Nanobody changes against an Arthrobacter TfoX domain protein

The binder covers a mostly helical surface of a TfoX N-terminal domain-containing protein from Arthrobacter, where an exposed tryptophan lies among acidic, small polar and aliphatic side chains. All structures and effects here come from computation, not experiment.

Target: MQSDPAQETLAQRIRQNLSSHPDVREKNMFGGVAFMVDGHLAVSAGRDGDLLVCVDPAHYQDLLIAGGQPAVMGAGRPMGEGWMNVPMDIIADGEALDWWISVGRTSRGG

Starting nanobody: QVQLVESGGGLVQPGRSLRLSCAASGYDISKDIMAWYRQAPGKQRELVASITGNHARFYADSVKGRFTISRDNGKNTVYLQMNSLKPEDTAVYYCNVFLRDYWGQGTQVTVSS

Predicted starting complex, target first:
């Protein structure tokens, strides 16, 4: 899948948010552009412009209330409560995107 | 060692305002996501507002437009400005380092005519 505009736009926004951090690597994972921060997957820019966020399962319910959704793979297979999808229309707001990136960076699997 | 101390609660009439403060000691909160939760009698604790180290904010739908979270890292303190208070905002309000297990003891807010 080359250059989905929504995915590339989101990846650029994430890249800009993380631009001052010294240890960020990008990788293709989960059909998206994953951002590894300090050796941990924090967030990924999804193919359709949604944000995939690494989350601590202990806070999953609070994050659902904050607008996150259960993350799924390919044919709708659940990824579990260590992951959350945030719809493009929520993170279109720059403050919301920054908030969710901080969640991903803070979450280290518990 | 780590302490979060909430203050500013009280009894107010509907439509009035209160400002809550959460002072942290033993822990520098400047880079953490800070949050306010509330718990009404017989209900589970719910997330009300949060603010990241770089000042990105989240608000629950029930308080959006009425409450404002802010922080002063120089004072190691987080605030919740609560305007247009309603009876349903009555709860004990807790400060928390979001995604960590550091909680304050809470401050009571009662909105009643």
């Amino acid at each position: 899948m080359q250059s989905d505009p929504a995915q590339e736009t989101l990846a650029q926004r994430i890249r800009q948010n993380l631009s001052s951090h010294p240890d960020v690597r990008e990788k293709n994972m989960f059909g998206g552009v994953a951002f590894m921060v300090d050796g941990h997957l924090a967030v990924s820019a999804g193919r359709d412009g949604d944000l995939l966020v690494c989350v601590d399962p202990a806070h999953y319910q609070d994050l659902l209330i904050a607008g996150g959704q259960p993350a799924v793979m390919g044919a709708g297979r659940p990824m579990g409560e260590g992951w959350m999808n945030v719809p493009m229309d929520i993170i279109a707001d720059g403050e919301a995107l920054d908030w969710w990136i901080s969640v991903g960076r803070t979450s280290r699997g518990g | 060692q780590v302490q979060l101390v909430e203050s500013g609660g009280g009894l107010v009439q509907p439509g009035r305002s209160l400002r809550l403060s959460c002072a942290a000691s033993g822990y520098d909160i400047s880079k953490d996501i800070m949050a306010w939760y509330r718990q009404a009698p017989g209900k589970q604790r719910e997330l009300v507002a949060s603010i990241t180290g770089n000042h990105a904010r989240f608000y629950a739908d029930s308080v959006k437009g009425r409450f404002t979270i802010s922080r002063d890292n120089g004072k190691n303190t987080v605030y919740l400005q609560m305007n247009s208070l309603k009876p349903e905002d009555t709860a004990v309000y807790y400060c928390n380092v979001f995604l960590r297990d550091y909680w304050g003891q809470g401050t009571q807010v009662t909105v009643s005519s």

Numbering is sequential along each chain, not by an antibody scheme. The binder's CDR2 gathers around target W99, framework Y37 and L47 meet target D62, and CDR3 reaches target H59, L63 and T106. Each mutant is built on the incumbent, the best design so far.

Modeling suggests that, upon changing N to K at position 54 in CDR2, the binder loses affinity. The asparagine has no steady contact, while the lysine hydrogen-bonds to the target's N17 backbone and lies against its D98. Binder T52 also gains a bond to D98, but L47 leaves target D62 and R57 loses its backbone bond to target E95, which may outweigh the gains.

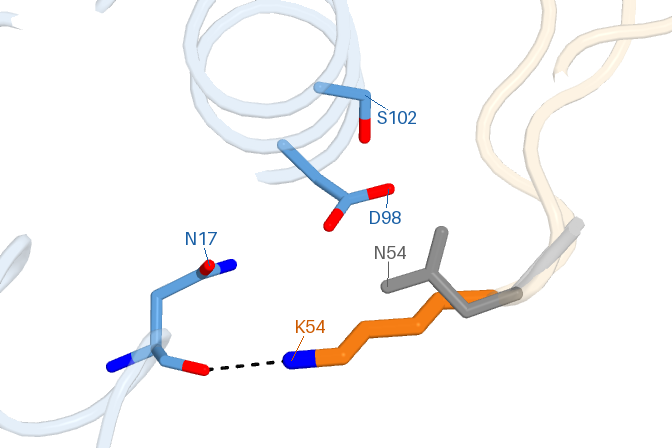
N to K at position 54 with target N17, D98 and S102, showing the old side chain in gray, the new in orange and the target's residues in blue. The close-ups each come from a single predicted structure, whose polar contacts are dashed; the discussion ignores those that don't recur across predictions.

The binder is changed from D to N at position 28 in CDR1. The predicted result is no net effect on binding. Neither residue steadily touches the target, so the charge here seems to matter little. The incumbent stays.

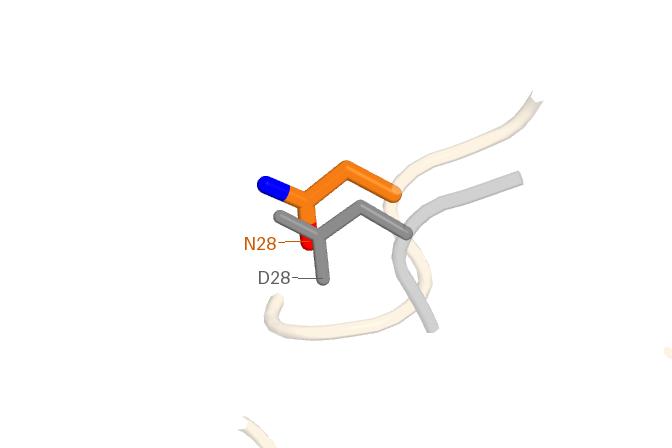
D to N at position 28, with no target residue close enough to draw.

In silico, the affinity of the mutant with L to N at position 99 in CDR3 improves over the incumbent. Leucine only rests against target H59 and T106, whereas the amide hydrogen-bonds to both and to the T106 backbone. Binder F98 adds a backbone bond to H59. This polar patch appears to reward a hydrogen-bonding partner, and the change is carried forward.

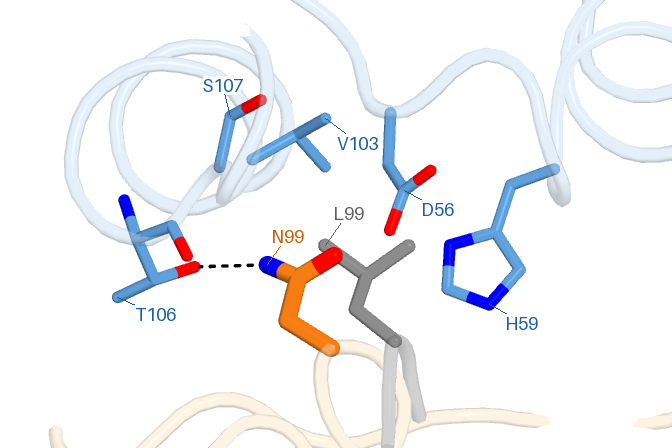
L to N at position 99 with target D56, H59, V103, T106 and S107.

With N to F at position 99, the binder may well bind less avidly, the model suggests. The ring spreads over target D56, H59, V103, T106 and S107, and a backbone bond to H59 now comes from position 99 instead of binder F98. The side-chain hydrogen bonds vanish, and broader packing apparently cannot replace them.

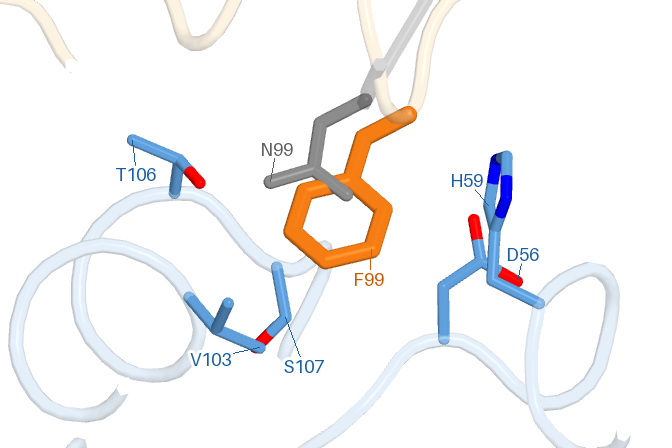
N to F at position 99 with target D56, H59, V103, T106 and S107.

Upon changing T to S at position 52 and F to A at position 58, the binder loses modeled affinity. Serine leaves target W99 and only grazes S102, while alanine keeps W99 but no longer reaches target A66. Binder F98 also loses its bond to target H59. Thinner packing is a likely cause, though the changes are not separated.

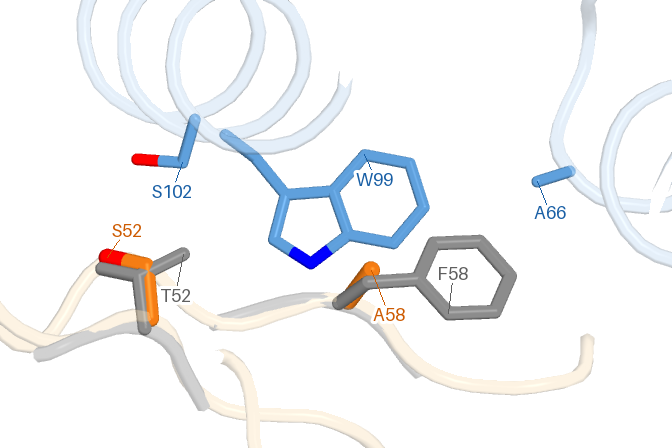
T to S at position 52 and F to A at position 58 with target A66, W99 and S102.

The binder is changed from S to W at position 50, A to R at 56, R to D at 57 and F to I at 58. What follows is a large predicted impairment. The new tryptophan contacts target D62, L63, A66 and W99 but lacks serine's hydrogen bond to W99. Positions 56 and 58 come off W99, and the aspartate forfeits the salt bridge and backbone bond to target E95. The losses are too entangled to blame on one change.

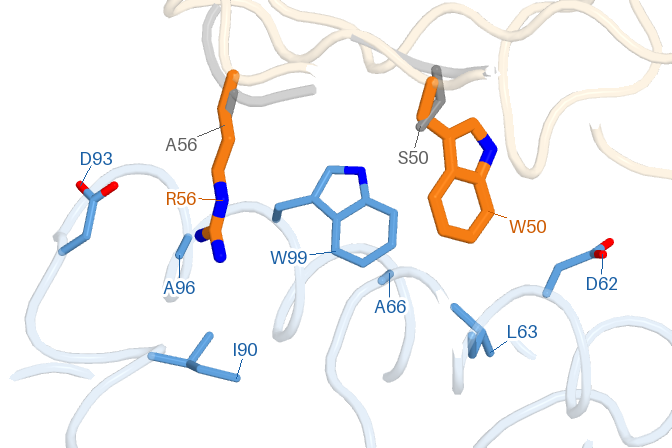
S to W at position 50 and A to R at position 56, the old binder overlaid on the new pose, with target D62, L63, A66, D93, A96 and W99.

For the mutant with T to Y at position 52, A to N at 56, N to Q at 99 and R to L at 100, computed affinity declines steeply. No reliable pose emerges, so there are no new contacts to read. Enlarging positions 52 and 56, both against target W99, could crowd the interface.

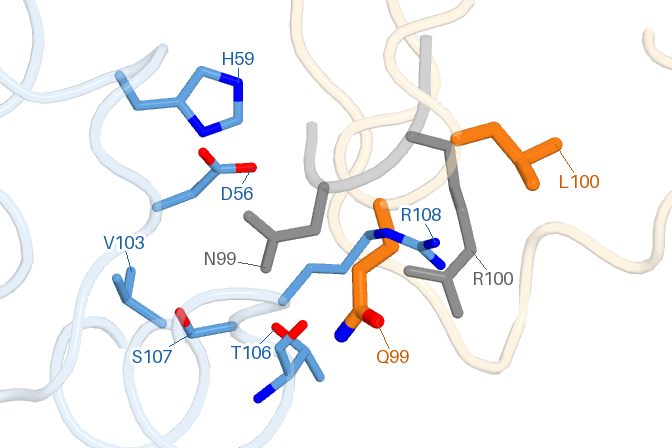
N to Q at position 99 and R to L at position 100, placed on the incumbent's pose, with target D56, H59, T106 and R108.

With F to L at position 58 and F to P at position 98, the binder is expected to bind far less avidly. The model cannot place it with confidence. The changes remove rings that lie on target A66, W99 and H59, and proline lacks the backbone NH that may supply the bond to H59.

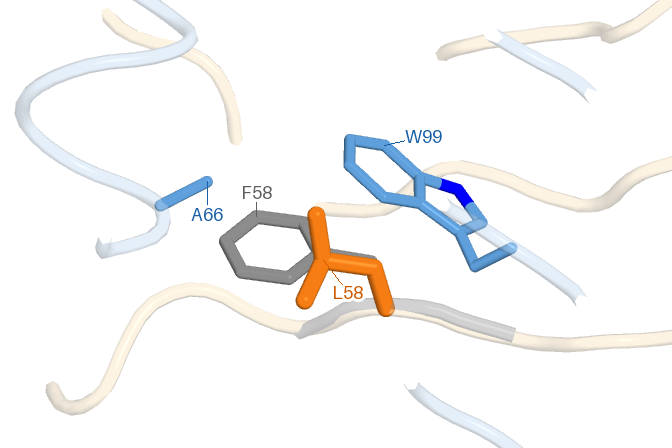
F to L at position 58, placed on the incumbent's pose, with target A66 and W99.

Modeling suggests that, upon changing T to S at position 52 and G to S at position 53, the binder retains its affinity, and the incumbent stays. Binder S52 again gives up target W99 and just brushes S102, while S53 makes a marginal contact with target R105. This hints, without proof, that alanine at 58 was the costlier change in the earlier pair.

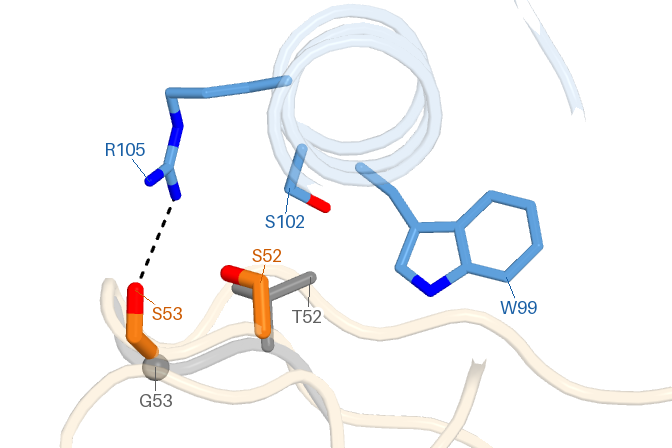
T to S at position 52 and G to S at position 53 with target W99, S102 and R105.

The binder is changed from T to L at position 52. The predicted result is severe impairment, with no trustworthy pose. Threonine fits against target W99 and S102, and a larger, wholly nonpolar side chain probably suits this partly polar spot poorly.

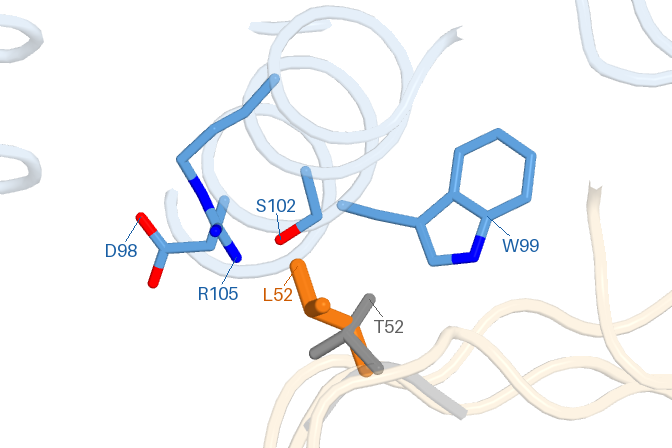
T to L at position 52, placed on the incumbent's pose, with target D98, W99, S102 and R105.

In silico, affinity falls far below the incumbent's with A to M at position 56 and R to D at position 100. The pose is uncertain. Alanine sits against target D98 and W99, where methionine may not fit. Binder R100 has no steady contact to lose, but its charge reversal could still contribute.

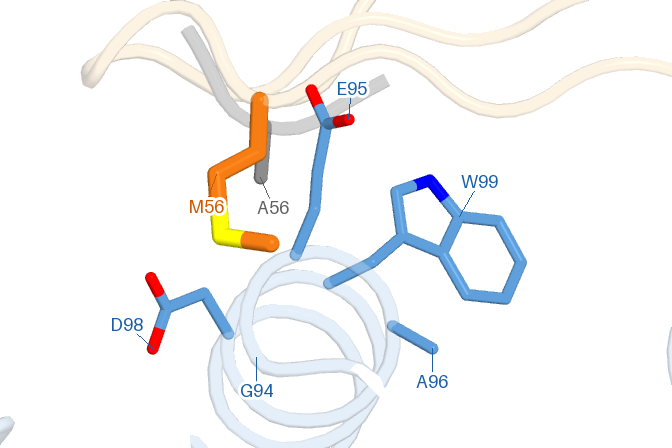
A to M at position 56, placed on the incumbent's pose, with target E95, D98 and W99.

With S to D at position 50 and F to T at position 58, the binder may well bind less avidly, according to the model. It adopts a different pose, in which both new residues lie on target F30. Losing the hydroxyl and the ring that meet target W99 plausibly weakens the original site.

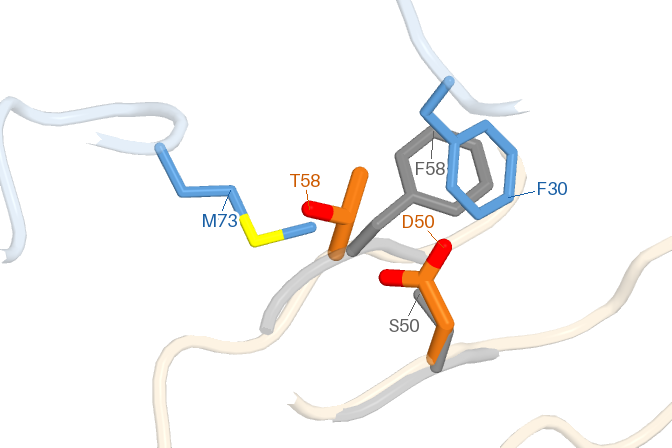
S to D at position 50 and F to T at position 58, the old binder overlaid on the new pose, with target F30 and M73.

Upon changing S to A at position 50 and N to Y at position 99, the binder keeps its predicted affinity without displacing the incumbent. Alanine still touches target W99 but cannot hydrogen-bond to it, and binder I33 joins the packing there. Tyrosine covers the same residues as phenylalanine did and also bonds to the target's V103 backbone, which may help it fare better.

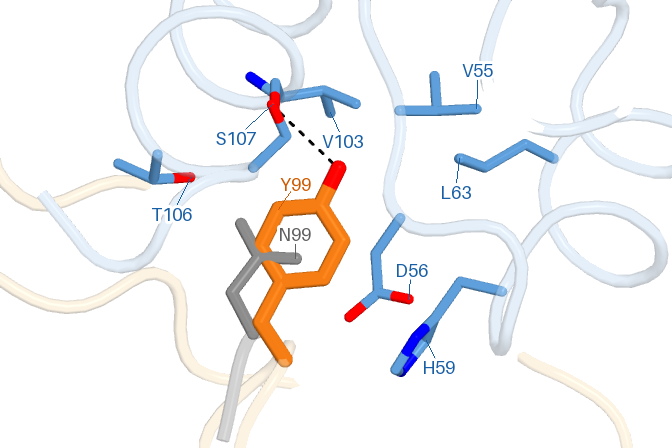
N to Y at position 99 with target D56, H59, V103, T106 and S107.

The binder is changed from T to N at position 52, A to W at 56, R to Y at 57 and R to Y at 100. What follows is a heavy computed impairment, without a dependable pose. Bulk at 56 and removal of the arginine that pairs with target E95 are plausible causes, but no change is isolated.

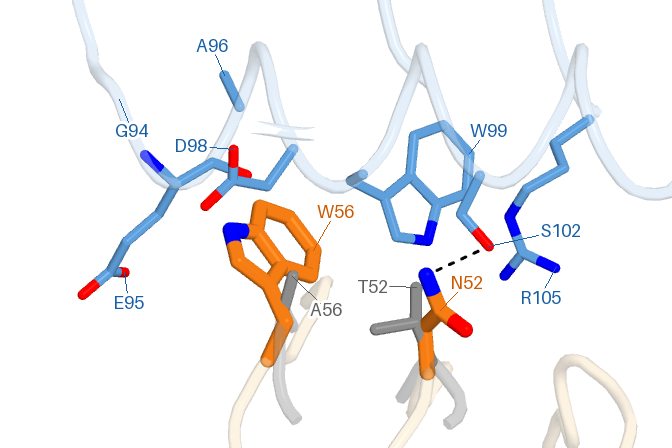
T to N at position 52 and A to W at position 56 with target E95, D98, W99 and S102.

For the mutant with K to N at position 31, T to N at 52, H to G at 55 and F to Y at 58, modeled affinity improves over the incumbent. Binder N52 trades packing on target W99 for hydrogen bonds to S102 and to the D98 side chain and backbone. Binder N54 also bonds to D98, and Y58 preserves the ring contacts with target A66 and W99. Position 31 stays out of steady contact, and 55 still only skims target E95. Binder Y37 gains a bond to target H59, while F98 loses its own and N99 loses the T106 backbone. The network around target D98 is a plausible source of the gain, though untested alone. All four changes are carried forward.

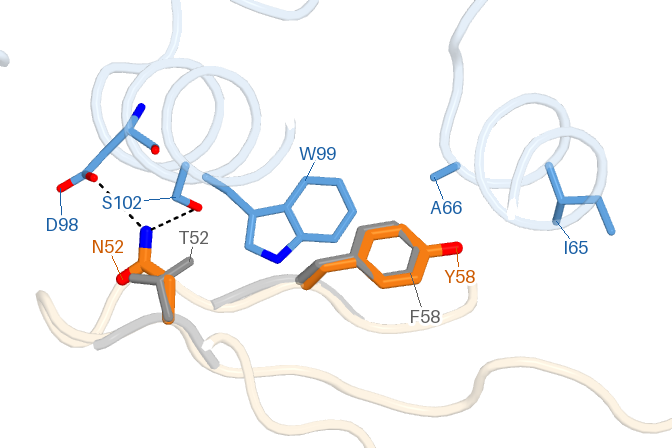
T to N at position 52 and F to Y at position 58 with target A66, D98, W99 and S102.

With I to L at position 33, N to K at 52, G to R at 55 and R to Y at 57, the binder is expected to bind much less avidly. No pose is convincing. The changes replace the isoleucine on target S102 and V103, the amide at target D98 and the salt bridge to target E95, and any of these losses could matter.

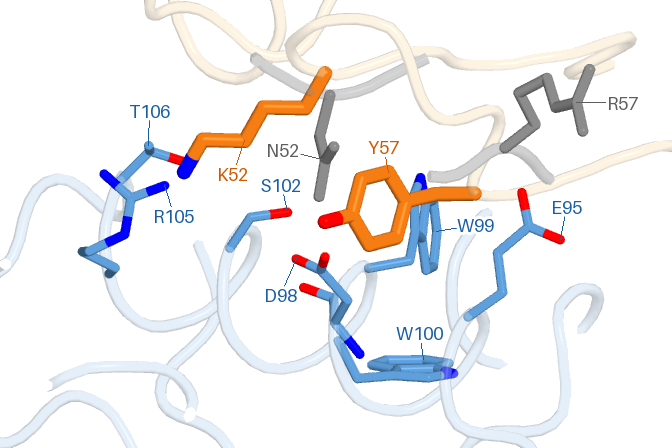
N to K at position 52 and R to Y at position 57, placed on the incumbent's pose, with target E95, D98, W99 and S102.

Modeling suggests that, upon changing N to D at position 99 and D to N at position 101, the binder gains affinity, and both changes are kept. The aspartate holds the hydrogen bond to target T106, loses asparagine's links to H59, V103 and S107, and sits near the like-charged target D56. Binder F98 regains its backbone bond to target H59 as Y37 lets go of it. Position 101 has no steady contact before or after. These contacts do not readily explain the gain.

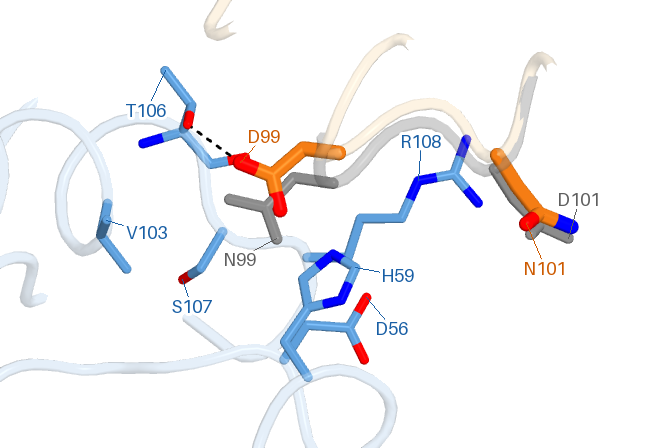
N to D at position 99 and D to N at position 101 with target D56, H59, V103, T106, S107 and R108.

This mutant is the best overall, with a confidently modeled interface and predicted binding far better than the start's. It carries N31, N52, G55, Y58, D99 and N101.

Final nanobody: QVQLVESGGGLVQPGRSLRLSCAASGYDISNDIMAWYRQAPGKQRELVASINGNGARYYADSVKGRFTISRDNGKNTVYLQMNSLKPEDTAVYYCNVFDRNYWGQGTQVTVSS

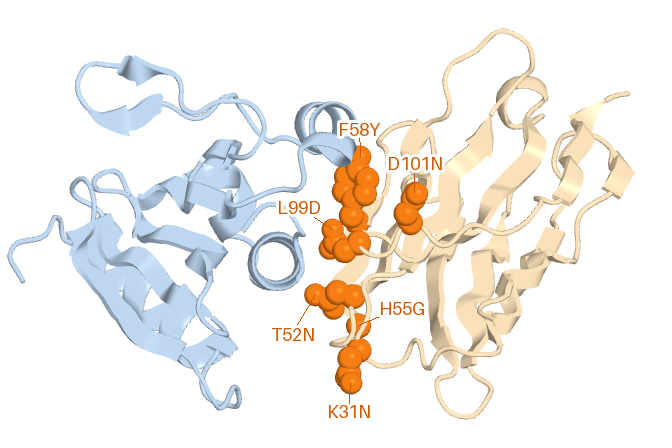
The final complex, with the target pale blue, the binder pale orange and side chains that differ from the start as orange spheres.

The predictions favor a binder that surrounds target W99 with small residues at 50 and 56 and an aromatic ring at 58. They favor asparagines at 52 and 54 for target D98, with N52 also reaching S102, and arginine at 57 for target E95. Binder I33 covers target S102 and V103, Y37 and L47 hold target D62, and F98 meets target H59 with packing and a backbone bond. Position 99 does best with a short polar side chain that hydrogen-bonds to target T106. Like charges remain between binder D99 and target D56 and between binder R100 and target R108, with no evidence that they help. The predictions disfavor leucine at 52 and phenylalanine at 99. On the weaker evidence of combined changes, they also disfavor other long or bulky residues at 52, enlarging 50 or 56, replacing R57, and removing the ring at 58 or 98.